User: The target is the DUF6748 domain-containing protein from Actinomycetes bacterium.

Target sequence: MAIAIDASTRKPLAAPLPAGGLAQAVLGSQTFERVGNLGALSVAKAWAPVTRAPPTGDFFRLRGDGIRCVRAPCFSIRVGRLNTATHTHLASVLDLAGPAGIDAKTLRLAQRALATREGLLGSGRVVATPDGGRSFDATQLYLRSATPRA

Starting minibinder: QSSFLKKLKKIIKNFKKNKDKMTPKEAKEEAAFIKALIKLLKDGFDKDDFWVRFLPADNSFLAAGAQ

Predicted starting complex, target first:
């Protein structure tokens, strides 16, 4: 039974979402012929993991604030926990190479996503550093993927 | 905001109503989905949209942050 639908077409997704990925969804419902009305996810956007590593820690949206840093530590990275309104941290270091097996092309795509309003998605932890700064230590990163369509 | 709670209440009501028509696998998947939504509500979530994480083995979903 397909519990996810495409937000724009309101039909079942044409292909499976990326394994281990994230999606931005709206809670909805759909009537299934045999069973009746059940909950469904209306999927608007999807993200694919950049490695096969399991995510640990919490899930965040990461965005650079555009401020040029002239002296460290420089708290230029907004780190907002997904599915919350209020849990935003500022980080001074972001280790985008933390997920095992990330390649240079993917790292460049992640750096570009960090500069967008939509941001980069990741899992991990915010930890203090010896110089008084804070690091986001990524365990997984997620890049925007095309939503499968019919 | 209140739209999420209304939708969740309806989904729970319909699950109870339709459970007898489901296979055990379907019922397990729907119950897990409802459990994840209840956790979002308990954690203070009040928006209509949210992030979910796909589970590779069974094509199911959890709210991001659920383990």
């Amino acid at each position: 039974m397909a519990i996810a639908i495409d937000a724009s077409t309101r039909k079942p997704l044409a292909a499976p979402l990326p394994a281990g990925g994230l999606a931005q969804a709206v809670l909805g419902s759909q009537t299934f012929e045999r069973v009746g009305n059940l909950g469904a996810l209306s999927v608007a956007k999807a993200w694919a993991p950049v490695t096969r590593a399991p995510p640990t820690g919490d899930f965040f949206r990461l965005r650079g604030d555009g401020i040029r840093c002239v002296r460290a530590p420089c708290f230029s990275i907004r780190v907002g926990r997904l599915n919350t309104a209020t849990h935003t941290h500022l980080a001074s270091v972001l280790d985008l190479a933390g997920p095992a097996g990330i390649d240079a092309k993917t790292l460049r795509l992640a750096q570009r996503a960090l500069a967008t309003r939509e941001g980069l998605l990741g899992s991990g932890r915010v930890v203090a550093t010896p110089d008084g700064g804070r690091s986001f230590d990524a365990t997984q990163l997620y890049l925007r993927s095309a939503t499968p369509r019919a | 905001q209140s739209s999420f709670l209304k939708k969740l209440k309806k989904i729970i009501k319909n699950f109870k109503k339709n459970k007898d028509k489901m296979t055990p696998k379907e019922a397990k998947e729907e119950a897990a989905f409802i459990k994840a939504l209840i956790k979002l509500l308990k954690d203070g979530f009040d928006k209509d949209d949210f992030w979910v994480r796909f589970l590779p083995a069974d094509n199911s979903f959890l709210a991001a942050g659920a383990q």

All structures and binding effects here are predictions from scoring modelled interfaces, not measurements.

The first round edits the binder with K10I, N14G and E30K. What happens?

Model: The ranking is about level, so the starting design remains the reference. In helix 1, I10 makes no lasting contact and G14 loses the hydrogen bond to target N37. In helix 2, K30 keeps E30's contact with target L38 and its bond to the target G39 backbone, suggesting these do not require a negative charge.

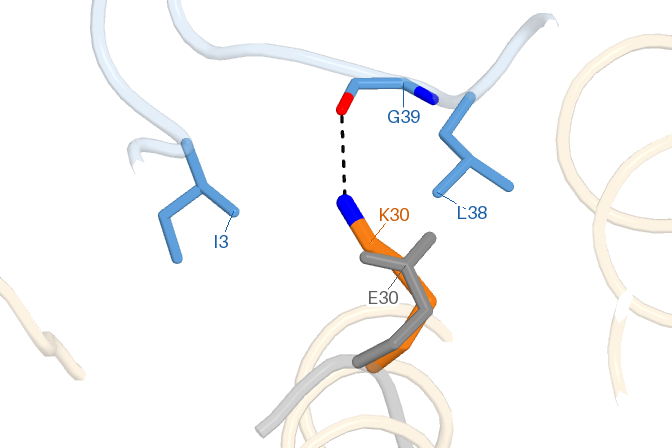
E30K near target I3, L38 and G39, with the old side chain gray, the new one orange and target residues blue. Each close-up shows one of several predicted models, with close polar atoms joined by dashes; the text goes by what most predictions agree on, which may be fewer bonds.

User: What about I11L, D49M and W51M?

Model: Predicted binding hardly changes, and the reference stays. L11 meets target L27 and G39 just as I11 does. Loop residue M49 trades a hydrogen bond to target Q24 for packing against Q24 and V26. In strand 1, M51 loses target L121 but still reaches W47 and L82, so a flexible hydrophobic side chain seems tolerable there.

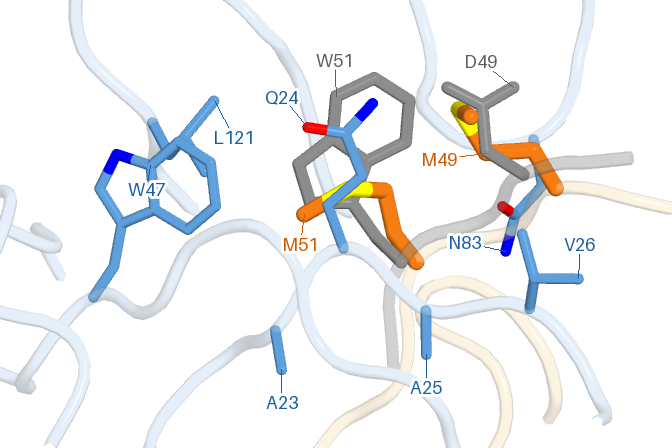
W51M and D49M with target A23, Q24, V26, W47 and L121.

User: And N14Q, M22L and F50Q?

Model: The calculation has no real preference, so these are not kept. The longer Q14 bonds to target S29, while loop residue L22 keeps target V35 but loses L38. Q50 gives up the ring's contacts with target L27 and L41 and touches N83, yet retains the backbone bond to target A25, which may matter more than the ring.

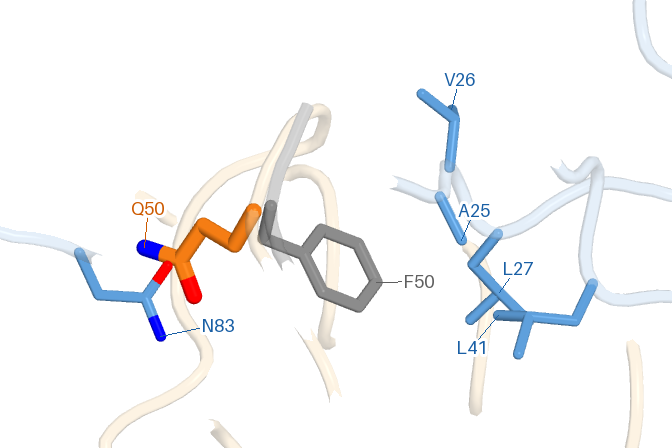
F50Q with target A25, L27, L41 and N83.

User: How does V52W fare?

Model: It ranks far worse and is dropped. V52, in strand 1, pairs its backbone with target A23 and rests against A23 and L41. The variant cannot be placed reliably, probably because tryptophan is too bulky for a space that suits valine.

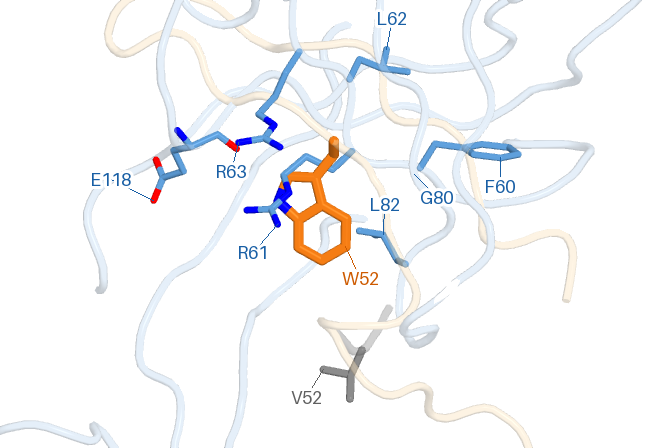
V52W laid onto the earlier pose, with target R61, L62, R63 and L82.

User: What does K21T do?

Model: The modelled interaction is essentially unchanged, as is the reference. At the end of helix 1, T21 keeps the backbone bond to target R34 and adds a side-chain bond to R34's backbone, but loses contact with target V35. The gain and loss may cancel.

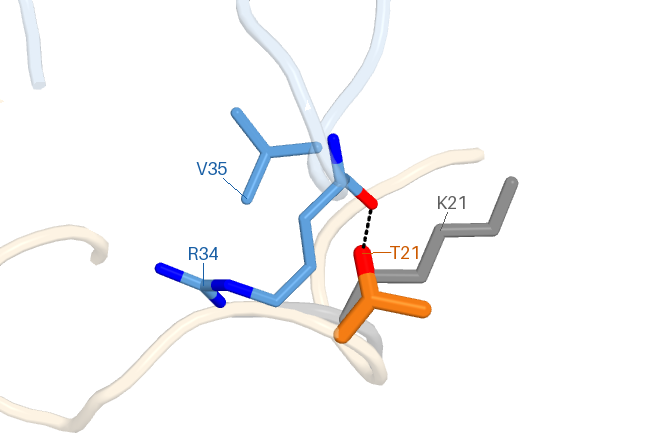
K21T beside target R34 and V35.

User: Next are E26D, L37K and F54Y.

Model: Predicted binding is weaker, so they are discarded. In the reference, helix 2 offers E26 for a salt bridge with target R34 and L37 for contact with target L27, while strand residue F54 lies against target L17 and A23. The variant's placement is uncertain. A shorter acid, a charge beside leucine or an added hydroxyl could each be responsible.

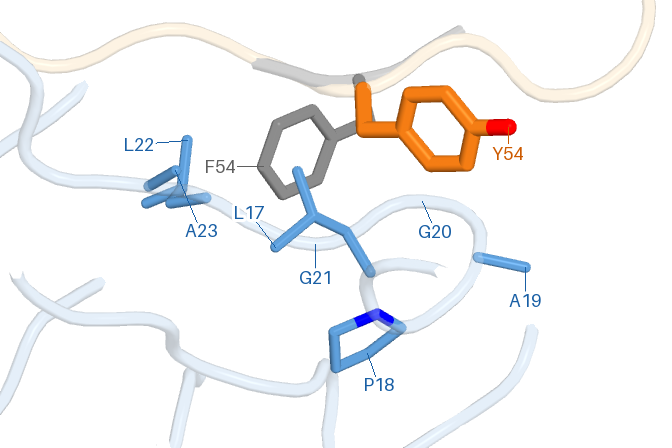
F54Y with target L17, G21, L22 and A23.

User: What about N14D alone?

Model: It ranks better and becomes the reference. D14 keeps the hydrogen bond to target N37 and also packs against it, while binder F50 gains contacts with target A25 and V26. Aspartate may accept the amide's hydrogen bond more readily, but earlier combinations tolerate glycine and glutamine here, so this looks like a refinement rather than an anchor.

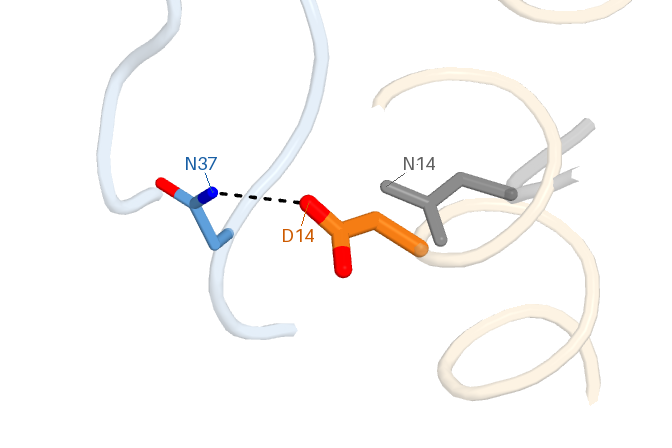
N14D beside target N37.

User: How about L8H, N59W and Q67N?

Model: The trio is strongly disfavored by the calculation and left behind, with no dependable bound model. Helix residue L8 only grazes target L27, loop residue N59 has no lasting contact, and terminal Q67 just brushes target G57 and F59. Such sparse contacts do not explain the loss; the binder's own fold may be disturbed.

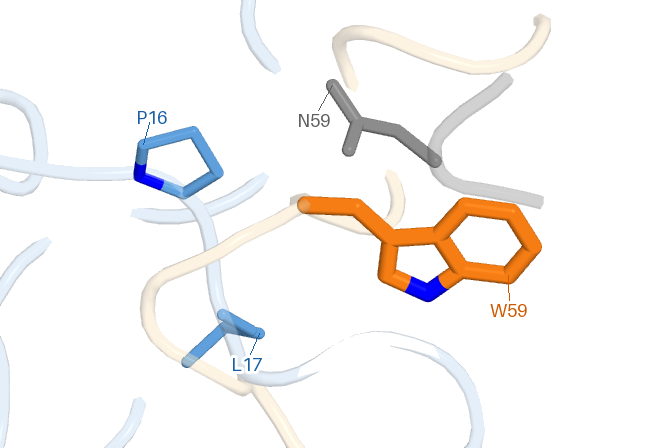
N59W laid onto the earlier pose, near target P16 and L17.

User: What comes of L37A, F50I and G65V?

Model: The modelled interaction gets stronger, and all three enter the reference. A37 loses contact with target L27, I50 keeps only the backbone bond to target A25, and V65 in strand 2 skims target N83. Elsewhere, binder F33 gains target M1 and L27, and binder A66 gains target F59, although D14's hydrogen bond disappears. The interface may settle differently, but no single edit can be credited.

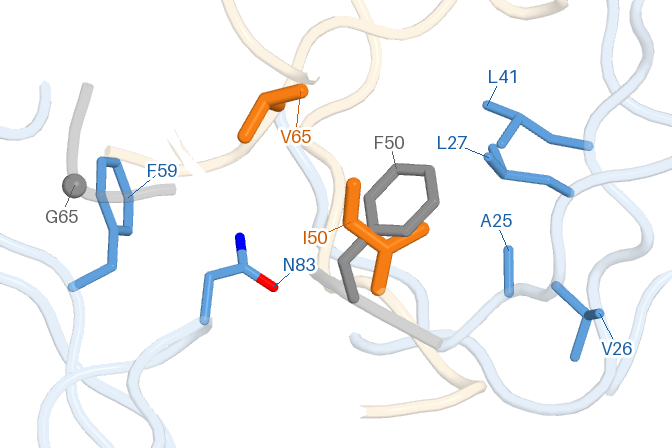
F50I and G65V with target A25, L27, L41, F59 and N83.

User: And I50P?

Model: Predicted binding is much weaker, so I50 stays. No trustworthy complex emerges. Phenylalanine, glutamine and isoleucine all keep the backbone bond to target A25, whereas proline lacks an amide hydrogen and restricts the backbone, which probably breaks the strand pairing.

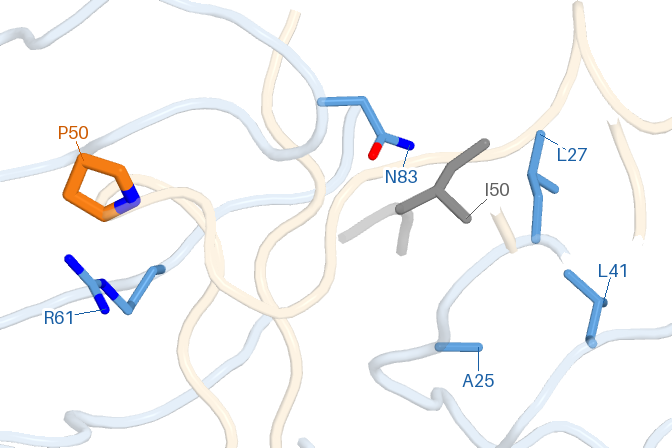
I50P laid onto the earlier pose, with target A25, L27 and L41.

User: What happens with N18Y?

Model: It is inferior by the score and is not kept. In helix 1, N18 touches target V35 and bonds to the target N37 backbone. Y18 lies against target V35 and G36 without that bond. The pose shifts, and binder K7 and I11 lose target L27, suggesting that the large ring displaces the helix.

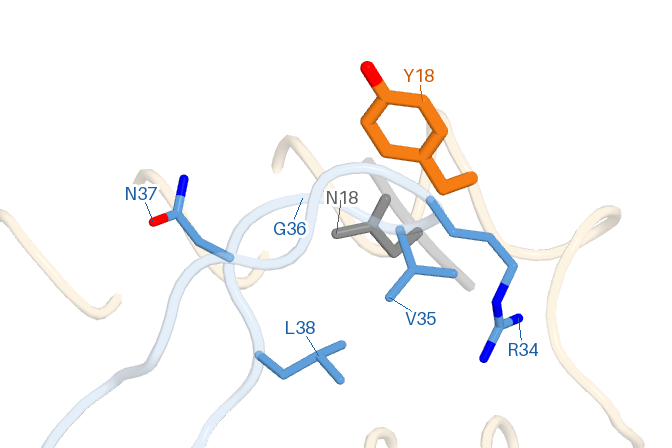
N18Y with target V35, G36 and N37.

User: How do K7L, M22E and A66Y compare?

Model: They rank far worse, and the reference holds. Originally K7 touches target L27, M22 covers target V35 and L38, and loop residue A66 meets target F59 while its backbone bonds to target N83. The variant has no reliable placement. Charge on a hydrophobic patch or crowding by tyrosine is plausible, but the edits cannot be separated.

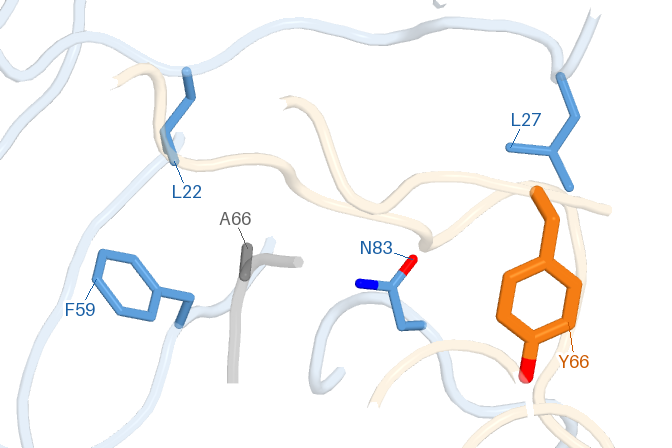
A66Y laid onto the earlier pose, with target L22, F59 and N83.

User: What about D48V?

Model: The modelled interaction gets much weaker, so D48 stays. This loop residue hardly reaches target A25 and V26, so its contacts do not explain why the variant's pose is uncertain. Aspartate may help shape the turn leading into strand 1.

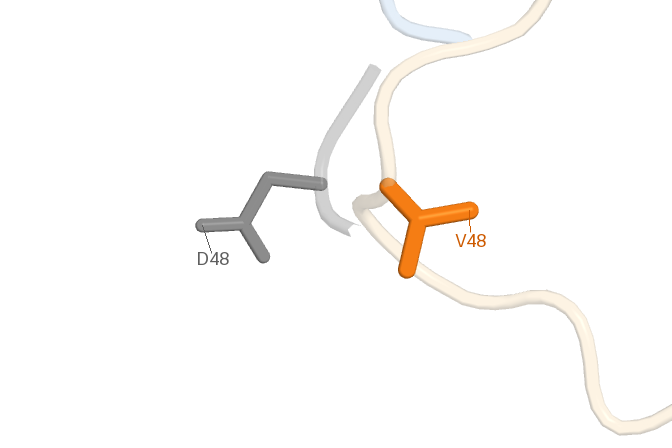
Close-up of D48V, with no target residue near enough to draw.

User: And G44S?

Model: It is heavily disfavored by the calculation and is dropped. G44 only brushes target A85, whereas S44 meets target M1 in a different pose. The loop may need a backbone shape that glycine adopts more easily.

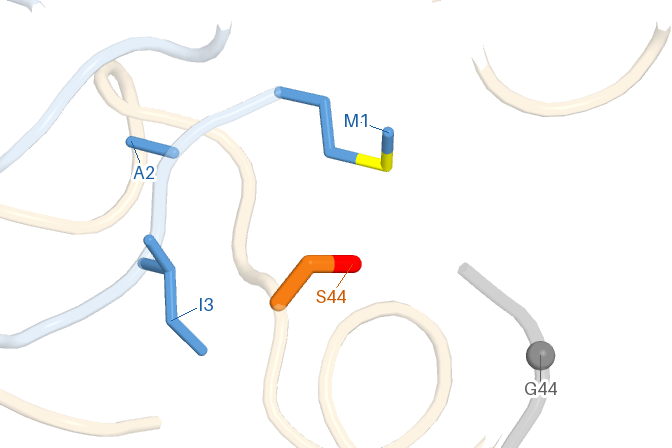
G44S with the old binder laid onto the new pose, near target M1, A2 and I3.

User: What do F33L, D49T and W51F give?

Model: They rank about the same, leaving the reference in place. In helix 2, L33 keeps target L27 and L41 and exchanges M1 for I3, G39 and A40. T49 touches target Q24 without the hydrogen bond. F51 still reaches target W47, L82 and L121, again suggesting that this patch accepts several large hydrophobic residues.

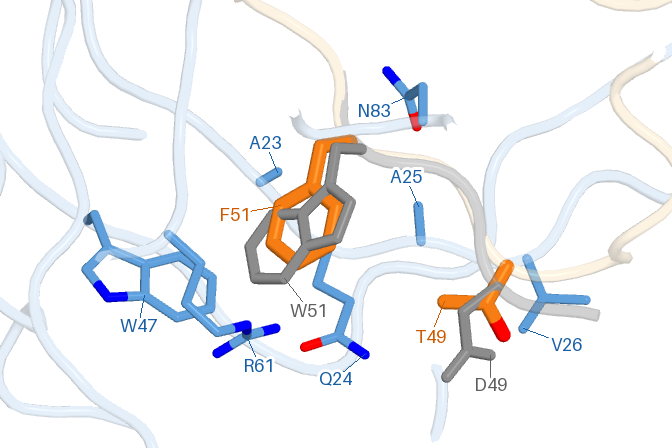
W51F and D49T with target Q24, V26, W47 and N83.

User: How about K7R, I11T and D49T?

Model: This combination is superior by the score and becomes the reference. R7 keeps target L27. The smaller T11 retains target G39 but loses M1 and L27, and T49 loses the bond to target Q24. Meanwhile binder L8 gains target L27, and binder F54 gains target I3 and L22. The benefit may come from this repacking, though no edit is isolated.

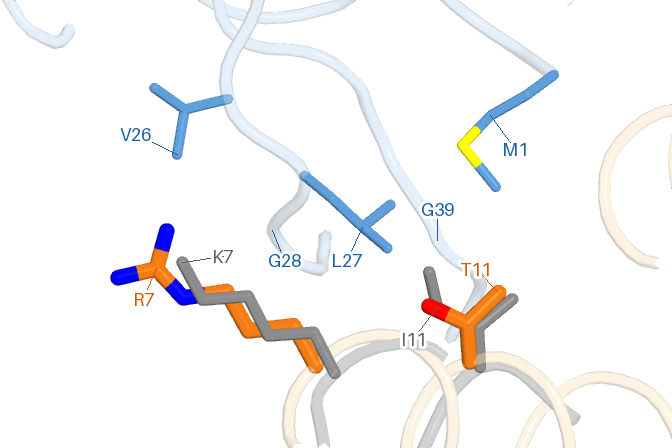
I11T and K7R with target M1, L27 and G39.

User: Which design is best overall?

Model: The current reference, carrying K7R, I11T, N14D, L37A, D49T, F50I and G65V. It ranks far better than the start, and its interface is confidently predicted.

Final sequence: QSSFLKRLKKTIKDFKKNKDKMTPKEAKEEAAFIKAAIKLLKDGFDKDTIWVRFLPADNSFLAAVAQ

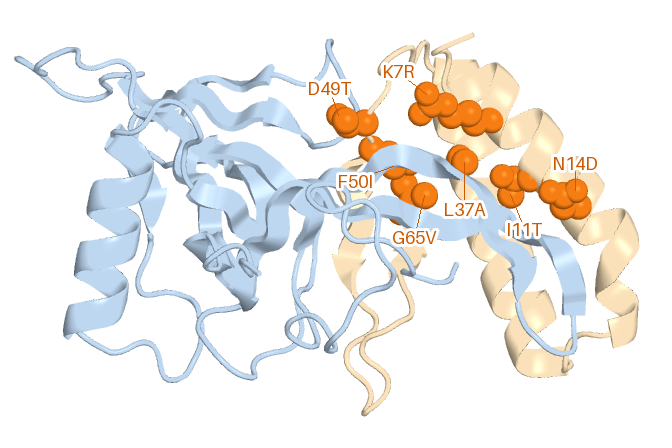
The whole final complex, with the target pale blue, the binder pale orange and side chains that differ from the start as orange spheres.

User: What does this target want from a binder?

Model: The predictions favor a strand whose positions 50, 52 and 54 pair with the backbone of target A25, A23 and G21. Binder position 50 accepts varied side chains, but not proline. Position 52 suits compact valine, and position 51 a large hydrophobic residue facing target W47 and L82. F54 covers target L17 and A23.

On the helical side, the favored design surrounds target L27 with binder F4, R7 and L8. It places aspartate at 14 and asparagine at 18 beside target N37, hydrophobic residues at 22 and 33 against target L38 and L41 respectively, and E26 opposite target R34. Near the binder's end, F61 and A63 pair with target I3 and M1, and A66 bonds to target N83, though none of these is tested alone.

The predictions argue against bulky rings at binder positions 18 and 52, and for keeping loop residues G44 and D48, even though both make little contact with the target.